Sequence changes in a 63-residue minibinder against a PaaI family thioesterase

The target is a PaaI family thioesterase from a Chloroflexota bacterium, possibly one domain of a longer protein. Enzymes of this family hydrolyse thioester bonds. Every structure and outcome described here is computed, not measured, so real binding may behave differently.

Target sequence: MPVPDLDDWLGRWETAAHRALGLRGETIESGYSSFTVERPDGADDMLLRSAINIAADIAAISAVQARIEEGVQMPNGTAELHLSFIGEPPDVTTVDARVIHWTDYTAHLELQARTPDGELAAVGLTTYSLRPLSPGGGQSS

Starting binder sequence: HNFQYSQSPEELAYILLELLSFFAKKPDVTPEQKKELRESFRKIFRRMFPGHPEVEKLIDEVQ

The two are predicted to dock like this:
């Protein structure tokens, strides 16, 4: 299975979706990613929370995709994501996703969103489904 | 949607569709820009929900 085109997810291209979401990729590496989210023009706090939730999901998917070993597992989609905001959502946040547990069928990730000054704005967890590609599946050591 | 403990794939899909709708309805968005926006969101949708073809159909019906 090919590794996904990380340039699409990093927002290095000014794609319509990344521009609309105020989303910019900072880092993607094996089991970790970081994205900056700016309040979309005209968005209230409710819509901004929605944008940050989607950014967190994108960050998690990116971290998982960068870790998946070709031929061992396939991505199978987000199974659950929760994000708890600490007060009102800031106009600018950086969301990071980090794999904290990896099995044949599930990746578990910790989520954090922070202001540019490093103040915690949201925390969460997400699980991402994986599907082994062969009998005896990939074993991680 | 605020302060949700957890969100299912379906809830995440509705959030994505809400965002697409918000951006597509802006008065200065041309038909070409709407098309680009829709296709960009489709890429995101497919990566988030590869196991949910029933949810993917919803994005095809958004203007």
């Amino acid at each position: 299975m090919p590794v996904p085109d990380l340039d699409d997810w990093l927002g290095r291209w000014e794609t319509a979706a990344h521009r609309a979401l105020g989303l910019r990729g900072e880092t993607i590496e094996s089991g970790y990613s970081s994205f900056t989210v700016e309040r979309p023009d005209g968005a209230d706090d409710m819509l901004l929370r929605s944008a940050i939730n989607i950014a967190a999901d994108i960050a998690a998917i990116s971290a998982v995709q960068a870790r998946i070993e070709e031929g061992v597992q396939m991505p199978n989609g987000t199974a659950e994501l929760h994000l708890s905001f600490i007060g009102e959502p800031p106009d600018v946040t950086t969301v990071d996703a980090r794999v904290i547990h990896w099995t044949d069928y599930t990746a578990h990730l910790e989520l954090q969103a922070r202001t540019p000054d490093g103040e915690l704005a949201a925390v969460g967890l997400t699980t991402y489904s994986l599907r082994p590609l062969s009998p005896g599946g990939g074993q991680s050591s | 949607h605020n302060f949700q403990y957890s969100q299912s794939p379906e809830e995440l899909a509705y959030i994505l569709l809400e965002l697409l709708s918000f951006f597509a309805k802006k008065p200065d968005v041309t038909p070409e820009q709407k098309k680009e926006l829709r296709e960009s969101f489709r890429k995101i949708f497919r990566r988030m929900f590869p196991g949910h073809p029933e949810v993917e159909k919803l994005i095809d019906e958004v203007q």

The site on the target combines helices, including residues Trp9 to Leu21 in part and Met46 to Gln65, with a strand running from about Pro75 to Phe85. Much of it is nonpolar (Leu21, Leu47, Ile54, Ile58, Ile61), with polar spots at Asp41, Asn53, Asp57, Glu80 and His82. The binder offers a short strand (strand 1) that pairs with the target strand, then two helices that lie over the target's helices, and a loop after helix 2 that reaches Asn76 and Gly77.

Trial 1 makes the substitution L12I in helix 1 of the starting design, which is the best design so far. Predicted affinity is essentially unchanged, and the starting design is kept. Leu12 rests against the target's Thr78, and Ile12 does the same. The two side chains are alike in size and both nonpolar, which probably explains the tie.

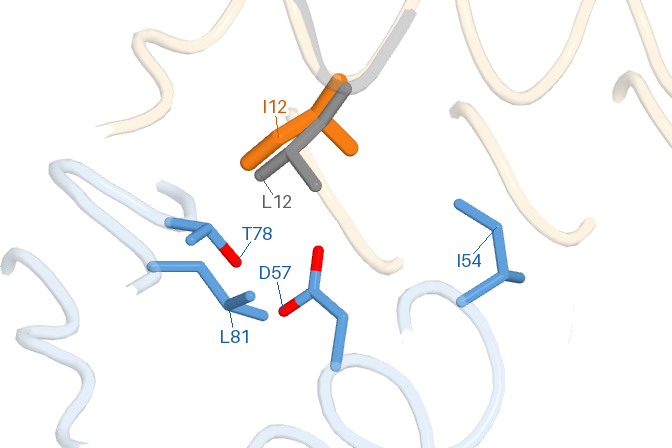
Close-up of L12I, with the old side chain in gray, the new one in orange and the target's Ile54, Asp57, Thr78 and Leu81 in blue. Here and below, any dashes link polar atoms that lie close in one sampled model; only those that persist from model to model count as bonds in the text.

Trial 2 combines I15A in helix 1 with I44K in helix 2. Predicted binding is much weaker, and neither substitution is carried forward. Ile15 sits against the target's Ser50 and Ile54, and Ile44 against its Ile58. With both changed, the model no longer places the binder dependably, so the new contacts cannot be read. A likely reason is the loss of nonpolar bulk at both positions, though the pair does not show which matters more.

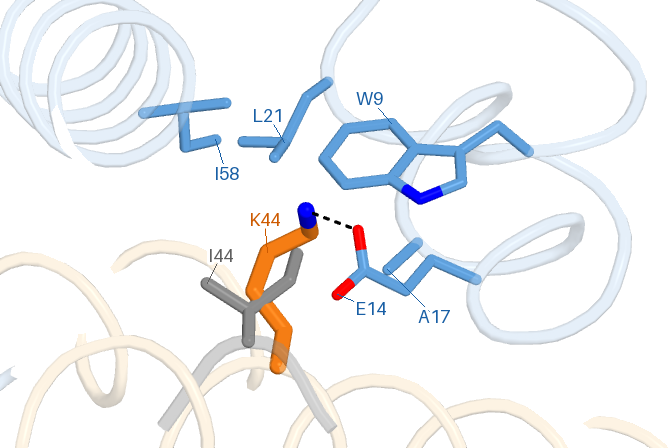
Close-up of I44K, with the target's Trp9, Glu14, Ala17, Leu21 and Ile58.

Trial 3 tests F23Y, near the end of helix 1. Predicted affinity is lower, and Phe23 stays. The phenylalanine touches the target's Ala20, Leu21 and Pro40; the tyrosine keeps Ala20 and Pro40 but loses Leu21. Elsewhere, the binder's Arg47 loses its contact with the target's Trp9. The added hydroxyl is polar, which may suit this nonpolar pocket poorly.

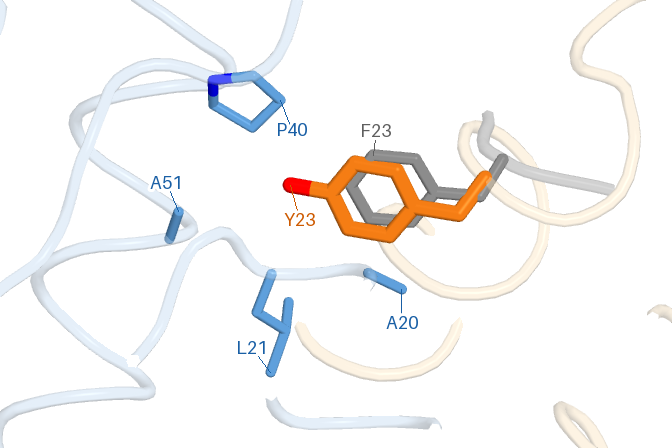
Close-up of F23Y, with the target's Ala20, Leu21, Pro40 and Ala51.

Trial 4 returns to position 23 with F23H and adds S40T in helix 2. Predicted binding is much weaker, and the best design so far stands. His23 hydrogen-bonds to the backbone of the target's Ala20 but gives up Leu21 and Pro40, while Thr40 keeps Ala16 and loses Ala17. Strand 1 gains contacts with Ser84, Arg49 and His82, yet the binder's Leu37, Phe41 and Ile44 lose theirs in helix 2. Histidine is smaller and more polar than phenylalanine, a plausible part of the cause, but the two substitutions are not separated.

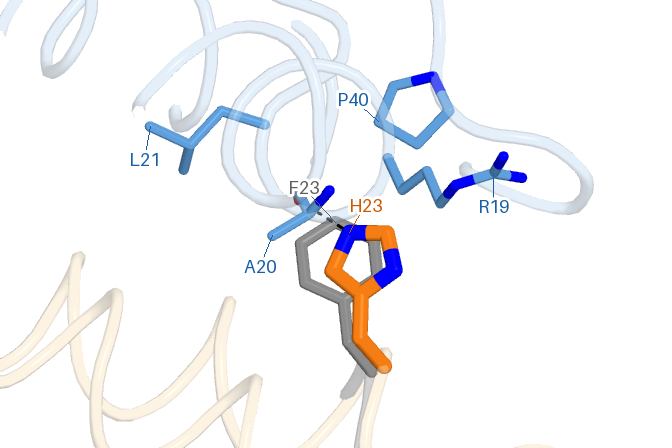
Close-up of F23H, with the target's Arg19, Ala20, Leu21 and Pro40.

Trial 5 places I44L and R47F together in helix 2. Predicted affinity is higher, and both substitutions enter the best design so far. Leu44 still meets the target's Ile58, as Ile44 did. Position 47 changes more: Arg47 touches only Trp9, whereas Phe47 reaches Trp9, Trp13, Ile58 and Ile61. An aromatic ring probably suits these nonpolar neighbors better than a charged chain, although the pair was tested as one. Some contacts are lost elsewhere, including the backbone hydrogen bond between the binder's Met48 and the target's Thr78.

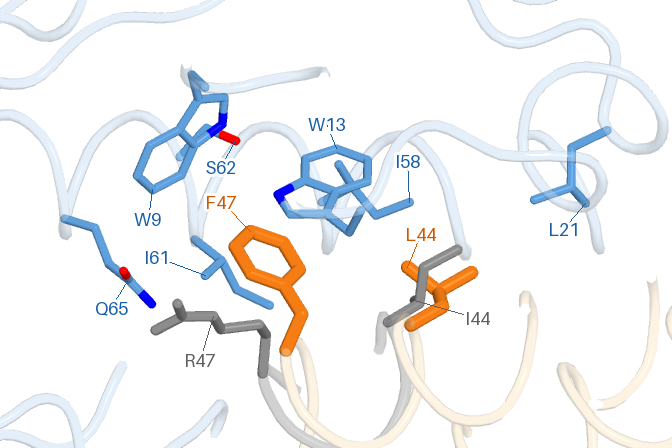
Close-up of R47F and I44L, with the target's Trp9, Trp13, Leu21, Ile58, Ile61, Ser62 and Gln65.

Trial 6 pairs Q7L in strand 1 with P50L in the loop after helix 2. Predicted binding is improved, and both leucines are carried forward. Residue 7 keeps its backbone pairing with the target's Leu81 throughout, and the leucine side chain now also lies against Asn53 and Leu81. Pro50 touches Asn76 and Gly77; Leu50 turns to Pro75 instead. Extra nonpolar contact at position 7 may help, but the share owed to each substitution is unknown.

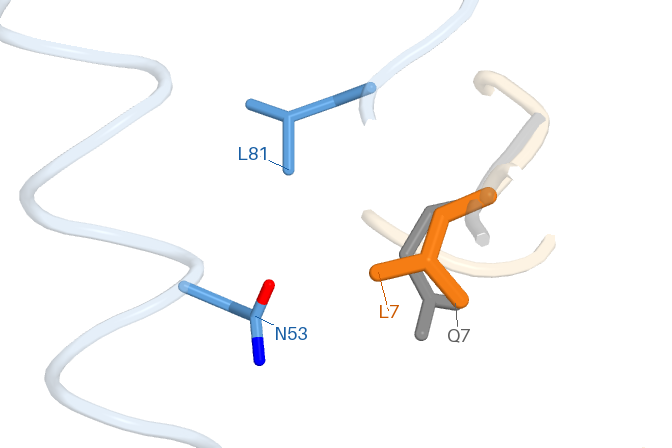
Close-up of Q7L, with the target's Asn53 and Leu81.

Trial 7 tries S6E in strand 1 and L16M in helix 1. Predicted affinity is unchanged, so Ser6 and Leu16 remain. Ser6 touches the target's Glu80; Glu6 touches both Glu80 and His82 but brings a negative charge close to Glu80's own. That repulsion may cancel what the added contact offers. Met16 meets Ile54 just as Leu16 does.

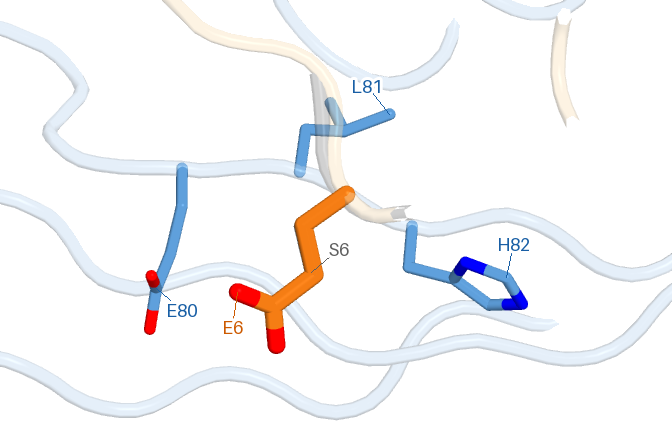
Close-up of S6E, with the target's Glu80, Leu81 and His82.

Trial 8 joins F47K in helix 2 to H52T in the following loop. Predicted binding is weaker, and neither is kept. Phe47 lies among the target's Leu6, Trp9, Leu10 and Ile61, while Lys47 holds no lasting contact. His52 touches Gly77 and hydrogen-bonds to the backbone of Thr78; Thr52 does neither. A charged lysine is probably a poor substitute in such nonpolar surroundings, but the loss at position 52 may contribute too.

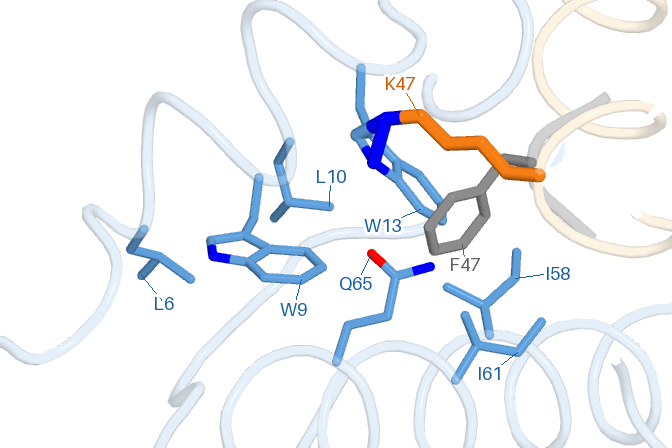
Close-up of F47K, with the target's Leu6, Trp9, Leu10, Trp13, Ile58, Ile61 and Gln65.

Trial 9 changes F23M and K26M at the end of helix 1 and just beyond it. Predicted affinity is much lower, and the best design so far is unaltered. Met23 keeps the target's Ala20 and Leu21 but not Pro40. Lys26 hydrogen-bonds to the backbone of Asp41, and Met26 finds no stable partner. The binder's Met48 and Leu50 also lose contacts. Methionine cannot replace lysine's polar, charged end, a likely part of the cost; this trial alone cannot divide the blame.

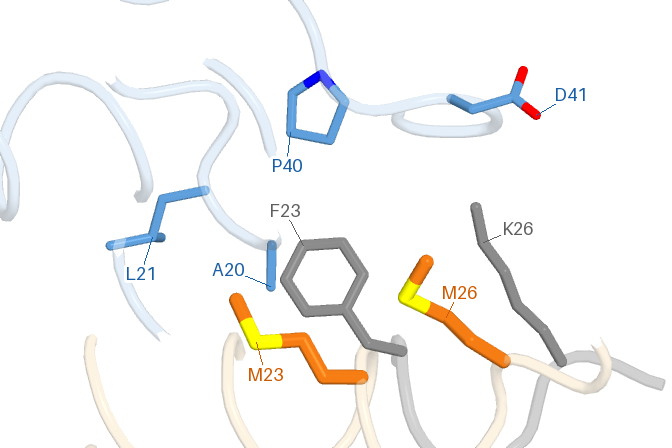
Close-up of F23M and K26M, with the target's Ala20, Leu21, Pro40 and Asp41.

Trial 10 introduces larger rings with L16F in helix 1 and F41W in helix 2. Predicted binding is reduced, and both are dropped. The contacts do not explain this: Phe16 still meets the target's Ile54, Trp41 keeps Ala17 and adds Leu21, and the binder's Leu19 gains Ile54. The extra bulk may fit badly, but that is only a guess.

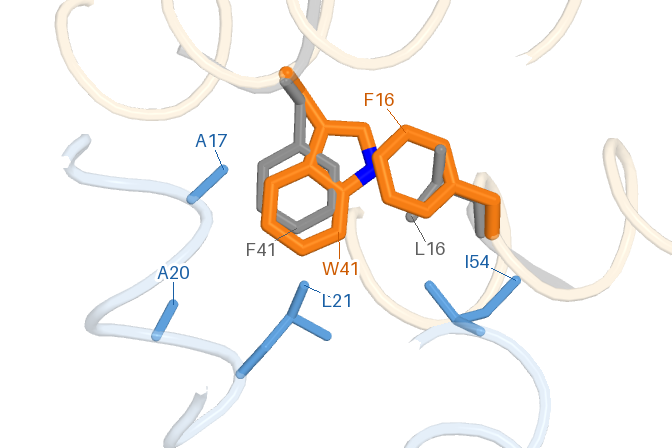
Close-up of F41W and L16F, with the target's Ala17, Ala20, Leu21 and Ile54.

Trial 11 makes K26M alone. Predicted affinity is lower, so Lys26 stays. Met26 still touches the target's Asp41, but the hydrogen bond to that residue's backbone is gone. Losing a positively charged, polar group beside an acidic residue is the likely reason. The substitution is therefore unfavorable by itself, and it probably accounts for some of the loss in trial 9.

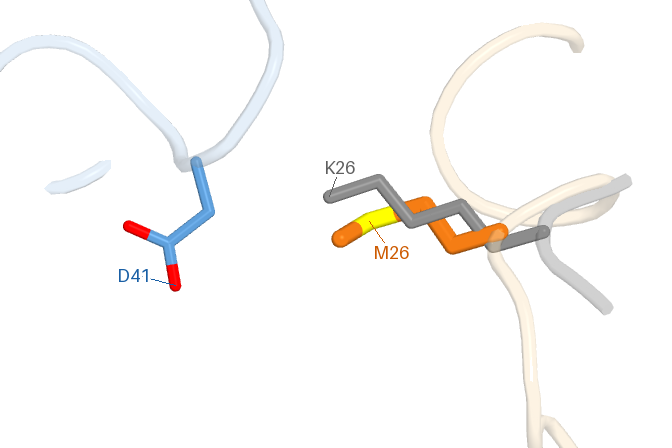
Close-up of K26M, with the target's Asp41.

Trial 12 tests S6H in strand 1. Predicted binding is stronger, and His6 joins the best design so far. Ser6 touches only the target's Glu80, whereas His6 contacts His82 and hydrogen-bonds to it. The neighboring Tyr5 of the binder also gains a hydrogen bond to Arg49 and contact with Asn53. A larger polar side chain probably makes better use of this polar edge, without the like charge that glutamate brings.

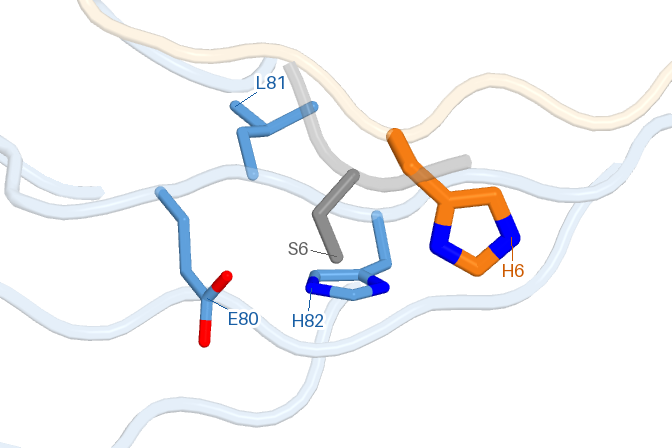
Close-up of S6H, with the target's Glu80, Leu81 and His82.

Trial 13 combines E18H in helix 1 with H52T in the loop. Predicted affinity is much lower, and neither is retained. Glu18 makes only marginal contact with the target's Leu47 and Ser50, and His18 makes none that lasts. Thr52 again lacks the contact with Gly77 and the hydrogen bond to the backbone of Thr78, while the binder's Leu50 loses its backbone pairing with Gly77. The smaller threonine probably cannot replace His52, though the effect of E18H is not isolated.

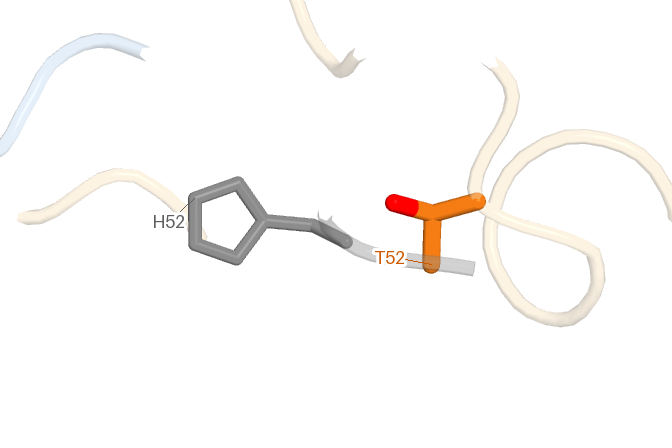
Close-up of H52T, with the old binder laid onto the new pose and no target residue close enough to be drawn.

Trial 14 sets Q4H in strand 1 beside L19A in helix 1. Predicted binding is unchanged, and the existing residues stay. His4 adds a hydrogen bond to the target's Ser84, which Gln4 only touches. Leu19 lies against Leu21, Leu47, Ser50 and Ala51, while Ala19 keeps only faint contact with the first two. Gains elsewhere, including a salt bridge from the binder's Lys26 to Asp41, may offset that loss, but the contacts do not settle it.

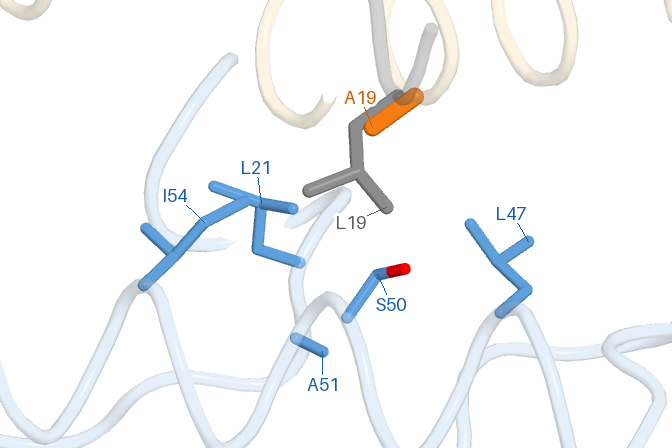
Close-up of L19A, with the target's Leu21, Leu47, Ser50, Ala51 and Ile54.

Trial 15 alters helix 2 with L37H and M48K. Predicted affinity is much lower, and both are rejected. His37 still meets the target's Ala16, as Leu37 does. Met48 touches Ile54, Asp57, Ile58 and Ile61; Lys48 keeps Asp57 and Ile61 and forms a salt bridge with Asp57. That charge pairing evidently does not rescue the combination, perhaps because nonpolar contact with Ile54 and Ile58 is lost.

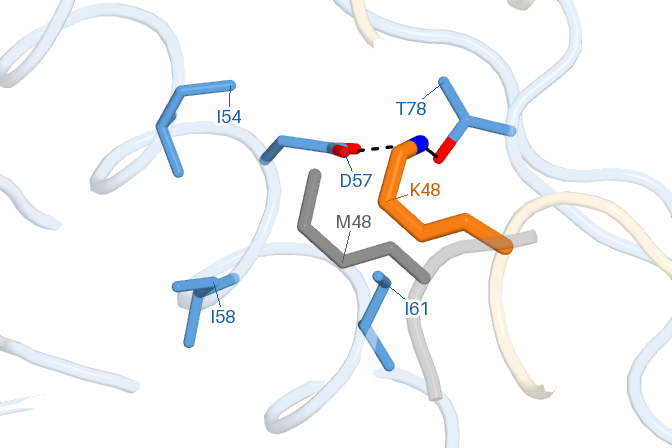
Close-up of M48K, with the target's Ile54, Asp57, Ile58, Ile61 and Thr78.

Trial 16 brings Q4H together with I15V in helix 1. Predicted binding is unchanged, and neither substitution is adopted. His4 again hydrogen-bonds to the target's Ser84, and Val15 retains both Ser50 and Ile54. Valine is only slightly smaller than isoleucine and equally nonpolar, which probably explains how little changes.

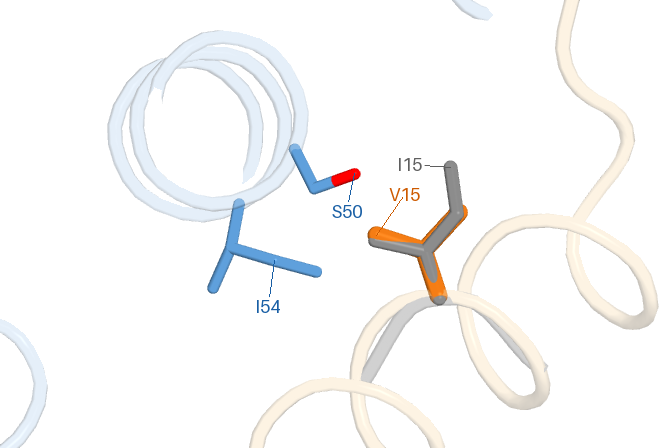
Close-up of I15V, with the target's Ser50 and Ile54.

The overall best is the design from trial 12, which carries S6H, Q7L, I44L, R47F and P50L. Its predicted affinity is much higher than that of the starting design.

Final binder sequence: HNFQYHLSPEELAYILLELLSFFAKKPDVTPEQKKELRESFRKLFRFMFLGHPEVEKLIDEVQ

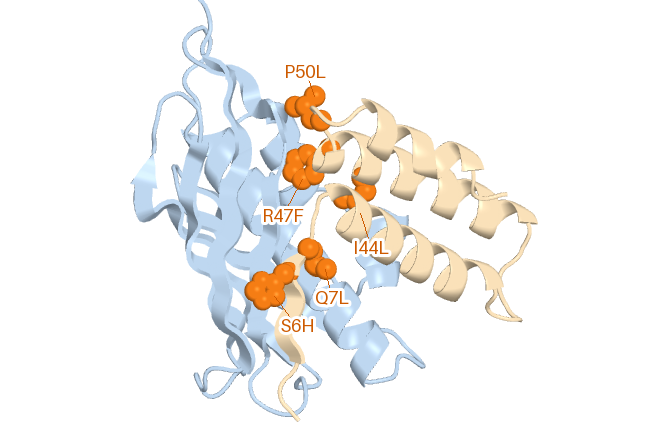
The whole final complex, with the target in pale blue, the binder in pale orange and the side chains that differ from the start as orange spheres.

For this target, the predictions favor a binder whose helices present nonpolar side chains and whose edges keep a few well-placed polar ones. Position 23 favors phenylalanine against Ala20, Leu21 and Pro40: tyrosine alone is worse, and histidine and methionine fare badly in combinations. Helix 2 favors Leu44, Phe47 and Met48 facing Trp9, Ile54, Ile58 and Ile61. Lysine at any of these three accompanies weaker predicted binding, always alongside a second substitution. Positions 12 and 15 want a branched nonpolar side chain, with leucine and isoleucine equivalent at 12, and valine apparently tolerated at 15.

At the edges, Lys26 is worth keeping beside Asp41, and histidine is favored at position 6 near His82, where glutamate brings no gain. Leu7 and Leu50 arrive together, so their separate value is open. His52 appears useful for reaching Gly77 and Thr78, since both pairs containing H52T do worse. Leu19 looks less critical than its contacts suggest, and larger rings at positions 16 and 41 are best avoided together. Above all, the predictions caution against putting charge into the nonpolar center, even when it can form a salt bridge.